# Mutations in a minibinder against superoxide dismutase

The target was superoxide dismutase, with the sequence: MAQVHEQKAAAGSQTKHTLPELPYDFGALEPYIDTQTMQIHHGKHHQAYVTNLNNALNKHPELLNKSLEDLLRGISSIPEDIRTAVRNHGGGHHNHSLFWTIMAPAGKGGGGEPTGALVDAIKRTFGDFAKFKEQLSAAATSQFGSGWAWLTVSNGKLEIAGRPNQDSSLMENKTPILGLDVWEHAYYLKYQNRRPDYATAWWNVVNWREVGRRYDAAK

The starting binder had the sequence: MKHKLTLEEMVKLSLKMLKIARENKREGKYKNERDYKDTERELVDDIEMIKKDSGGKLNHYKI

Co-folded model of the target and the binder:
Amino acid sequence: MAQVHEQKAAAGSQTKHTLPELPYDFGALEPYIDTQTMQIHHGKHHQAYVTNLNNALNKHPELLNKSLEDLLRGISSIPEDIRTAVRNHGGGHHNHSLFWTIMAPAGKGGGGEPTGALVDAIKRTFGDFAKFKEQLSAAATSQFGSGWAWLTVSNGKLEIAGRPNQDSSLMENKTPILGLDVWEHAYYLKYQNRRPDYATAWWNVVNWREVGRRYDAAK
Amino acid sequence: MKHKLTLEEMVKLSLKMLKIARENKREGKYKNERDYKDTERELVDDIEMIKKDSGGKLNHYKI
Repeated sequence: MAQVHEQKAAAGSQTKHTLPELPYDFGALEPYIDTQTMQIHHGKHHQAYVTNLNNALNKHPELLNKSLEDLLRGISSIPEDIRTAVRNHGGGHHNHSLFWTIMAPAGKGGGGEPTGALVDAIKRTFGDFAKFKEQLSAAATSQFGSGWAWLTVSNGKLEIAGRPNQDSSLMENKTPILGLDVWEHAYYLKYQNRRPDYATAWWNVVNWREVGRRYDAAK
Repeated sequence: MKHKLTLEEMVKLSLKMLKIARENKREGKYKNERDYKDTERELVDDIEMIKKDSGGKLNHYKI
């Protein structure tokens, strides 16, 4: 009885996806990410992914019981009539939900260098932190068209990959722990076509404590 | 004071972004056509969604 009740509570935690609150004020990432970008990026772009995801899932209401991660990891099992919508909008929702949490105001949790077990993993995989930053920045600046540059964990190993559009690493059973949004809506108001300047600025707001926590959970 | 944008503020900002993208295209700052087309498509889609959410009250804003 208690075990069944606990399983039902965990499995049936949500019937509708929602827009998470930002963990800081819209202006908290200045001067690296401008206030107006944060306002529209969260309030319109992320909200639209949530709204469109829910619209798709309403066509198959039994799927509203599944977590966002389960939907994405199981994308091939999603009914064909909504599969593209769940991929695009579910991916967008997951990617942006992570994005807000792995940033923080510069000098108040944002910037600096990784700590803990993640440091050794970065050294083993990339040589050192500077080489890691160079590779992730290169993935961000070389991503053809709209997309993301990701640091992921798979079988305990780190990997850098660019991904198009809103495609989630979860669809390949890889756990993203750090990502840089290089859709133009993420930077165009302040940086226009200067994606490399945006990527350089972004390192000042990376929340390494949260990335480290995600690494520890995923390794 | 930083606040959530109204639908009208959102459409104006999206149009500003679209204007900047078009100016950059004319100035040859896009290295490939796909980057420009992706940007244009996203911003146009955003503007159309904002207009729909407004119940048509913002249709006078031209893309």

None of these binders was made or assayed, so all structures and effects on binding are computed predictions.

## Design 1: K4F

The starting binder served as the first reference. Its K4, in the N-terminal loop, lay against target F26 and was changed to phenylalanine. The mutation was predicted to be strongly deleterious. No reliable binding pose emerged, so the contacts could not explain why an aromatic ring fared so poorly in place of lysine.

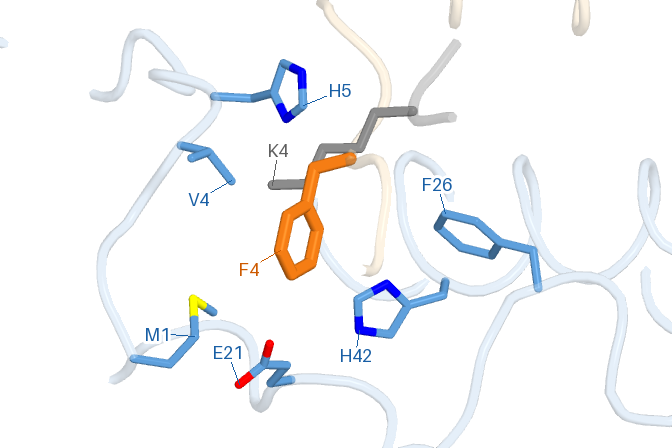
K4F with target residues including H5, E21, F26 and H42; in the close-ups, the old side chain is gray, the new one orange and the target's residues blue. Throughout, dashed lines are the polar contacts of just the one model drawn; the description keeps to bonds found in a majority of the models.

## Design 2: I20L

Binder I20, in helix 1, rested against target Y188 and Q192 and was exchanged for its isomer, leucine. The predicted effect was large and positive, and this design became the reference. L20 touched the same target residues. Moving the branch away from the backbone may have improved the fit or stabilized the helix, which generally accommodates leucine more readily.

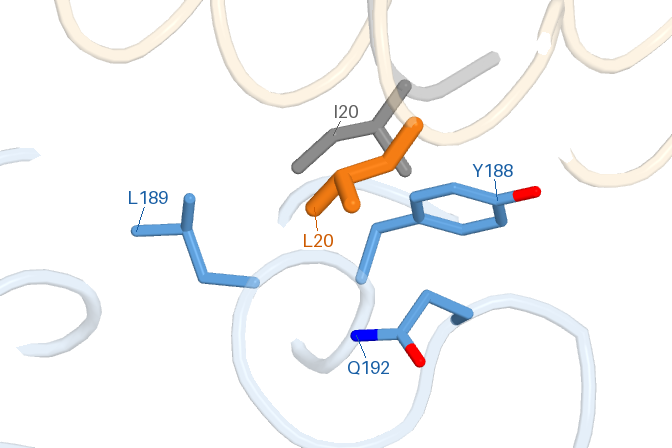
I20L beside target Y188, L189 and Q192.

## Design 3: L13K+K16F+E42K

In helix 1, binder L13 contacted target Q36 and L189, and binder K16 also met L189. In helix 2, E42 hydrogen-bonded to target S146, H185 and the E184–H185 backbone, while lying against W183 and E184. Together, L13K+K16F+E42K was predicted to be highly deleterious. The complex could not be modelled with confidence. Placing charge at a greasy contact or reversing it within a hydrogen-bond network could have been responsible, but the mutations were not separated.

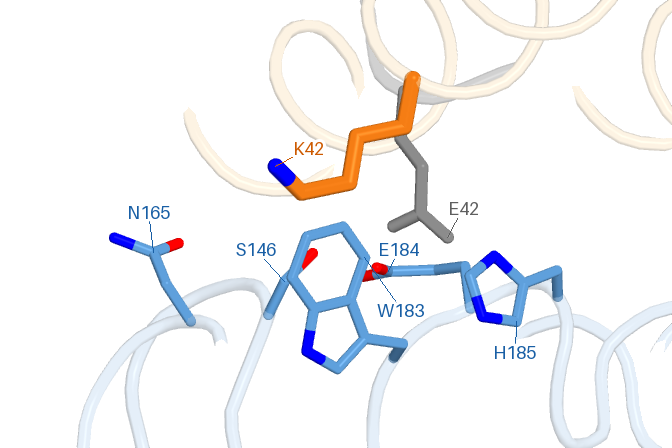
E42K, laid onto the reference pose, with target S146, N165, W183, E184 and H185.

## Design 4: D46G

D46, in binder helix 2, sat against target H45 and was reduced to glycine. The predicted effect was strongly negative. G46 made no lasting contact with the target. The penalty probably reflected the lost histidine contact, perhaps compounded by the tendency of glycine to loosen a helix.

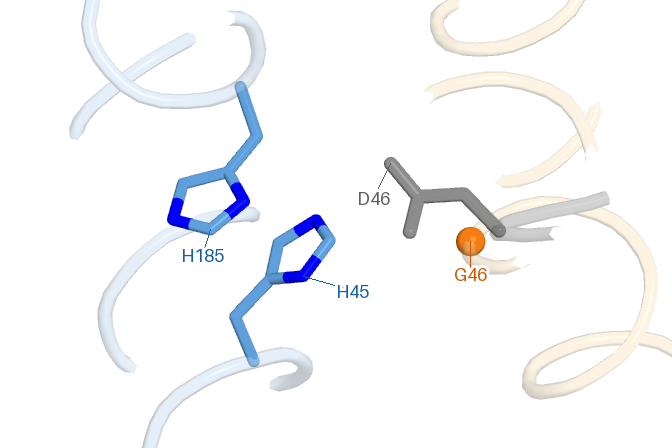
D46G with target H45 and H185.

## Design 5: R26K

Binder R26, in helix 1, had no persistent contact with the target and was replaced by lysine. This exchange was predicted to be neutral and was not carried forward. K26 likewise stayed clear of the target, and swapping positive side chains outside the interface presumably changed little.

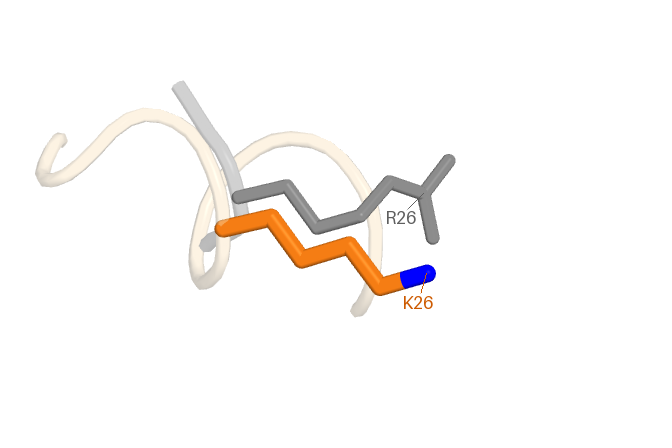
R26K, with no target residue near enough to be drawn.

## Design 6: D46Y

Binder D46, the neighbor of target H45, was next changed to tyrosine. The prediction was strongly deleterious, and no dependable pose was obtained. The ring may have been too bulky for the space beside the histidine; like glycine, it also removed a carboxylate that may have suited this polar site.

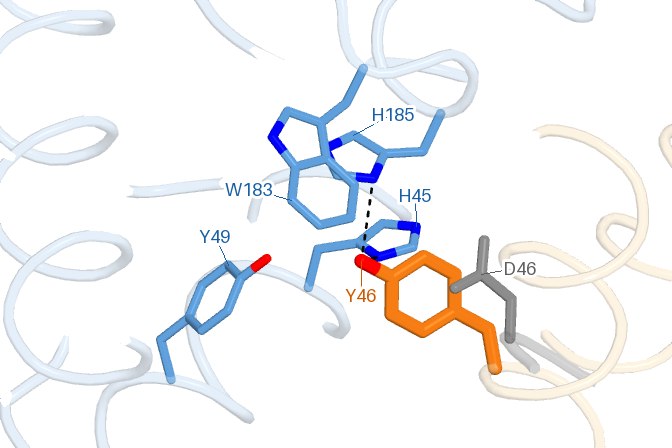
D46Y among target H45, Y49, W183 and H185.

## Design 7: D46E

Glutamate then replaced binder D46, lengthening the side chain that met target H45 by a methylene group. This was predicted to be beneficial, and I20L+D46E became the reference. E46 hydrogen-bonded to target H45 and lay against target K44. Elsewhere, binder M17 reached target I40 and binder Y30 reached target E184, while some contacts of binder L20, T39 and E42 lapsed. Taken with glycine and tyrosine, the result suggested that the site preferred an acid, ideally one long enough to bond with the histidine.

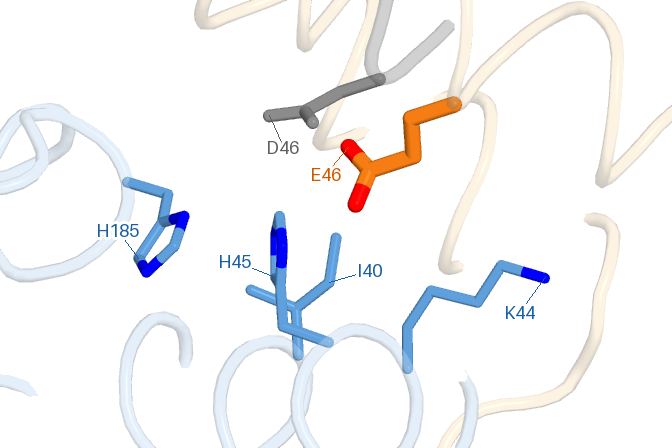
D46E with target I40, K44, H45 and H185.

## Design 8: M1K+A21W+N32F

Binder loop residues M1 and N32 only grazed the target, the former at D25 and the latter at F144 and G145, whereas A21 in helix 1 sat against target Y188. M1K+A21W+N32F had a large negative predicted effect. K1 formed a backbone hydrogen bond with target Q39, W21 remained on target Y188, and F32 found no stable partner. The contacts of binder M17 with target I40 and of binder Y30 with target E184 disappeared. Tryptophan may have crowded the interface, although its share of the penalty was unknown.

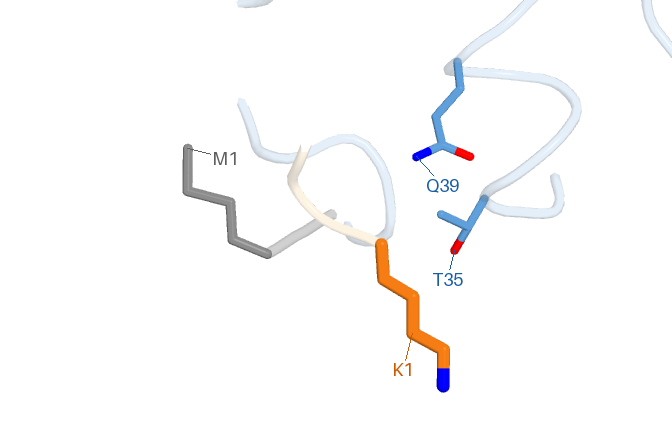
M1K with target T35 and Q39, the reference binder laid onto the new pose.

## Design 9: L13F+D35A+E42V

Binder L13 touched target Q36. In helix 2, D35 formed a salt bridge with target R195 and bonded to the backbone of target G145, close to the like-charged E184. Binder E42 hydrogen-bonded to target H45 and H185 and touched W183. L13F+D35A+E42V was predicted to be severely deleterious. The binder adopted a different pose, with F13 on target H185, Y188 and L189, A35 in a backbone hydrogen bond with target N165, and V42 on target Y49 and W183. Removing the acids plausibly released polar anchors of helix 2, though phenylalanine could also have driven the shift.

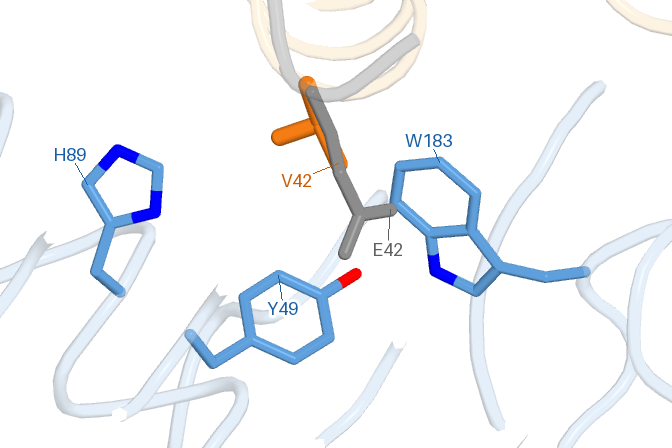
E42V with target Y49, H89 and W183, the reference binder laid onto the new pose.

## Design 10: L13E+A21Y+E46R

L13E+A21Y+E46R altered the binder residues that faced target Q36, target Y188 and the target K44–H45 pair, respectively. The predicted effect was strongly negative, and the binder could not be placed reliably. Arginine may have been repelled by target K44, but the new charge at binder position 13 and the added bulk at 21 were also plausible causes.

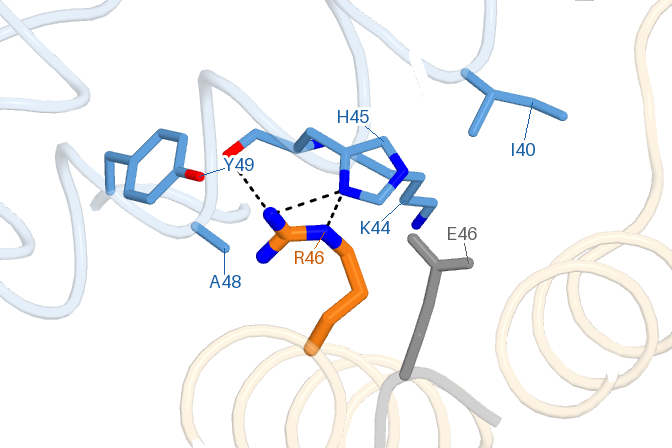
E46R with target I40, K44, H45, A48 and Y49.

## Design 11: D38H

D38, in binder helix 2, hydrogen-bonded to the side chain and backbone of target S146 and was mutated to histidine. The change was predicted to be highly deleterious. H38 lay against target G145 and S146, retaining the backbone bond but not the bond to the serine side chain. Contacts also shifted farther away: binder L20 traded target Y188 for Q192, and binder Y30 lost its bond to target E184. The ring may thus have disturbed the seating of the binder.

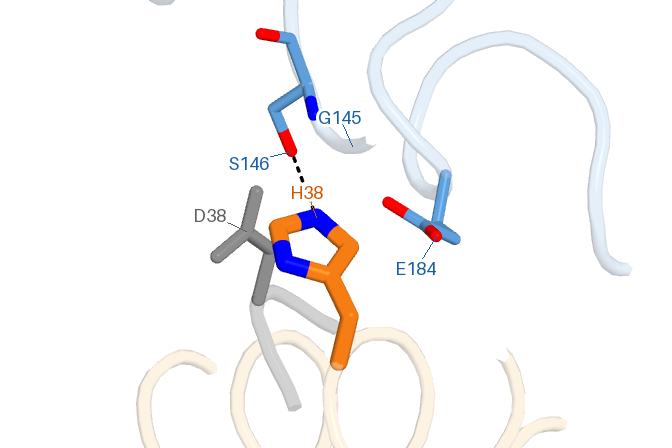
D38H beside target G145, S146 and E184.

## Design 12: D38H+L43F+M49E

D38H, at the contact with target S146, was combined with L43F and M49E in the same helix. Binder L43 had no consistent target contact, and M49 only brushed target K44. The combination was predicted to be beneficial and joined I20L+D46E in the new reference.

H38 lay against target G145 and S146, now bonding to the serine's side chain as well as its backbone. F43 reached target E184 and Y188, and E49 formed a salt bridge with target K44. Since D38H alone had been unfavorable, the added aromatic packing, the charge pairing or both probably accounted for the reversal, perhaps partly by seating the histidine differently.

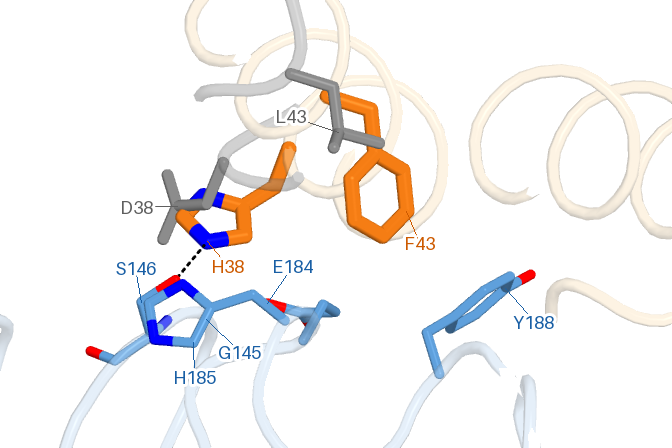
D38H and L43F with target G145, S146, E184, H185 and Y188.

## Design 13: L13Y+M17Y+Y30D

In helix 1, binder L13 contacted target Q36 and I40, and binder M17 contacted target Y188 and L189. The binder loop residue Y30 hydrogen-bonded to target Y188 and N193. For L13Y+M17Y+Y30D, the predicted effect was large and negative. Y13 kept the same partners and Y17 added target I40 and H185, but D30 only skimmed target N193, and binder E42 lost its bond to target S146. Broader contact along helix 1 may have failed to offset the loss of the loop's ring, or may itself have strained the fit.

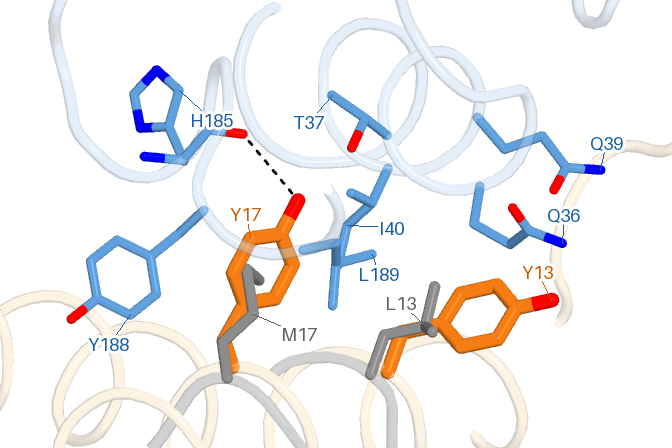
M17Y and L13Y with target residues including Q36, I40, H185, Y188 and L189.

## Design 14: Y30W

Binder Y30, bonded to target Y188 and N193, was changed on its own to tryptophan. The mutation was predicted to be neutral, and the reference kept tyrosine. W30 rested against the same residues without hydrogen-bonding to them, while binder N24 gained a bond to target N193. The larger ring and this new bond apparently compensated for the missing hydroxyl.

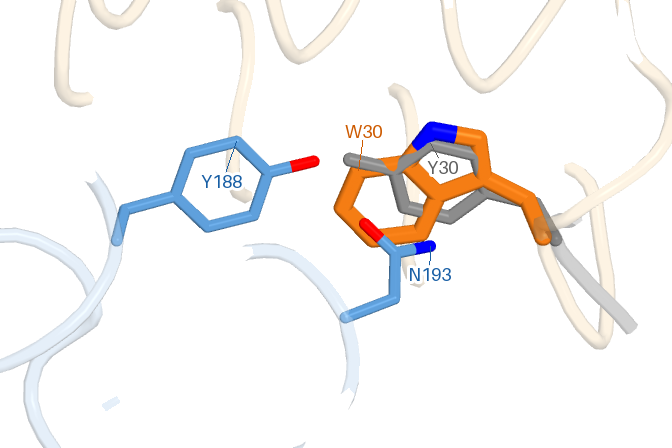
Y30W with target Y188 and N193.

## Design 15: D35F

In this reference, binder D35 made only glancing contact with target F144. Its replacement by phenylalanine was predicted to be strongly deleterious, leaving no trustworthy pose. So slight a contact did not explain the penalty, although a large nonpolar ring may have been ill suited to the charged surroundings of target E184 and R195.

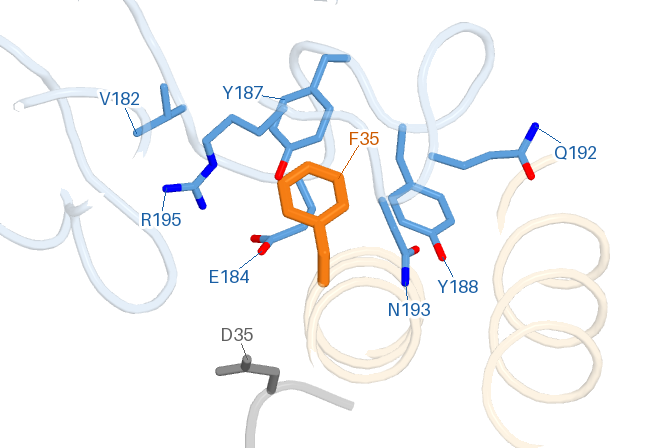
D35F, laid onto the reference pose, with target residues including E184, Y187, Y188, N193 and R195.

## Design 16: I50W

I50, in binder helix 2, leaned on target K44 and was enlarged to tryptophan. The predicted effect was negative. W50 touched target K44 and H45, the salt bridge to K44 passed from binder E49 to D53, and binder K4 lost contact with target F26. Accommodating the indole probably cost more than its added surface returned.

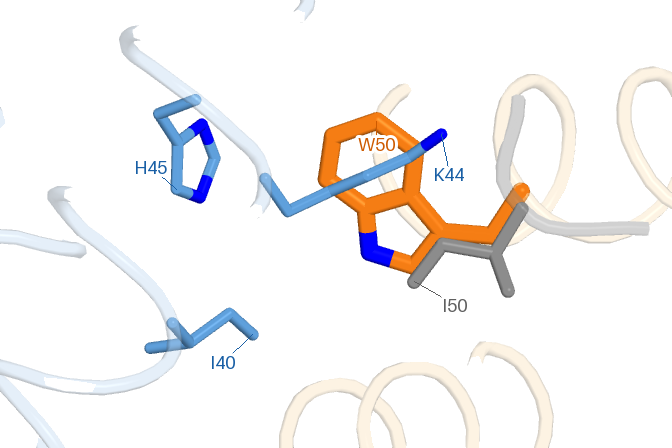
I50W with target I40, K44 and H45.

## Design 17: A21Y

Binder A21, whose methyl group met target Y188, was mutated to tyrosine without accompanying changes. This was predicted to be deleterious. Y21 still touched target Y188, but binder T39 no longer did, and binder Y30 lost its bond to target N193. Despite new contacts with target W183 and E184, the result suggested that a small residue fitted best here, consistent with the combinations containing A21W or A21Y.

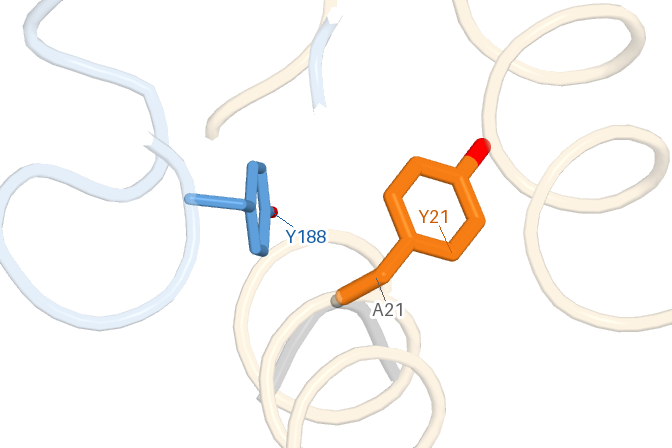
A21Y beside target Y188.

## I20L+D38H+L43F+D46E+M49E and the preferences of the target

Design 12 was the best overall, with a confidently modelled interface and a large predicted gain over the starting binder.

Its sequence was: MKHKLTLEEMVKLSLKMLKLARENKREGKYKNERDYKHTEREFVDEIEEIKKDSGGKLNHYKI

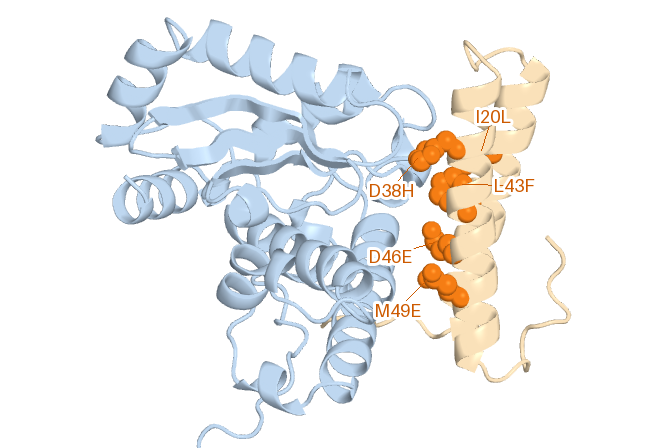
The whole final complex, with the target pale blue, the binder pale orange and the side chains that differ from the start as orange spheres.

Along binder helix 1, the predictions favored nonaromatic, hydrophobic side chains: M10 and L13 against target I40, M17 against target Y188 and L189, leucine over isoleucine at position 20, and a small alanine at 21 facing target Y188. In the binder loops, lysine was preferred to phenylalanine at position 4, while either tyrosine or tryptophan served at 30, beside target Y188 and N193.

Along helix 2, they favored a more polar face, with E42 bonding to target S146 and H185, glutamate at 46 reaching target H45, and E49 pairing with target K44. Binder F43 supplied aromatic packing on target E184 and Y188, and histidine at 38 was favored only alongside L43F+M49E. Support for binder positions 13, 17, 42, 43 and 49 came from contacts and combined mutations, and that for M10 from contacts alone. The predictions argued against removing the acid at binder position 46 and against aromatic bulk at 4, 21, 35 or 50, even where the larger side chain touched more of the target.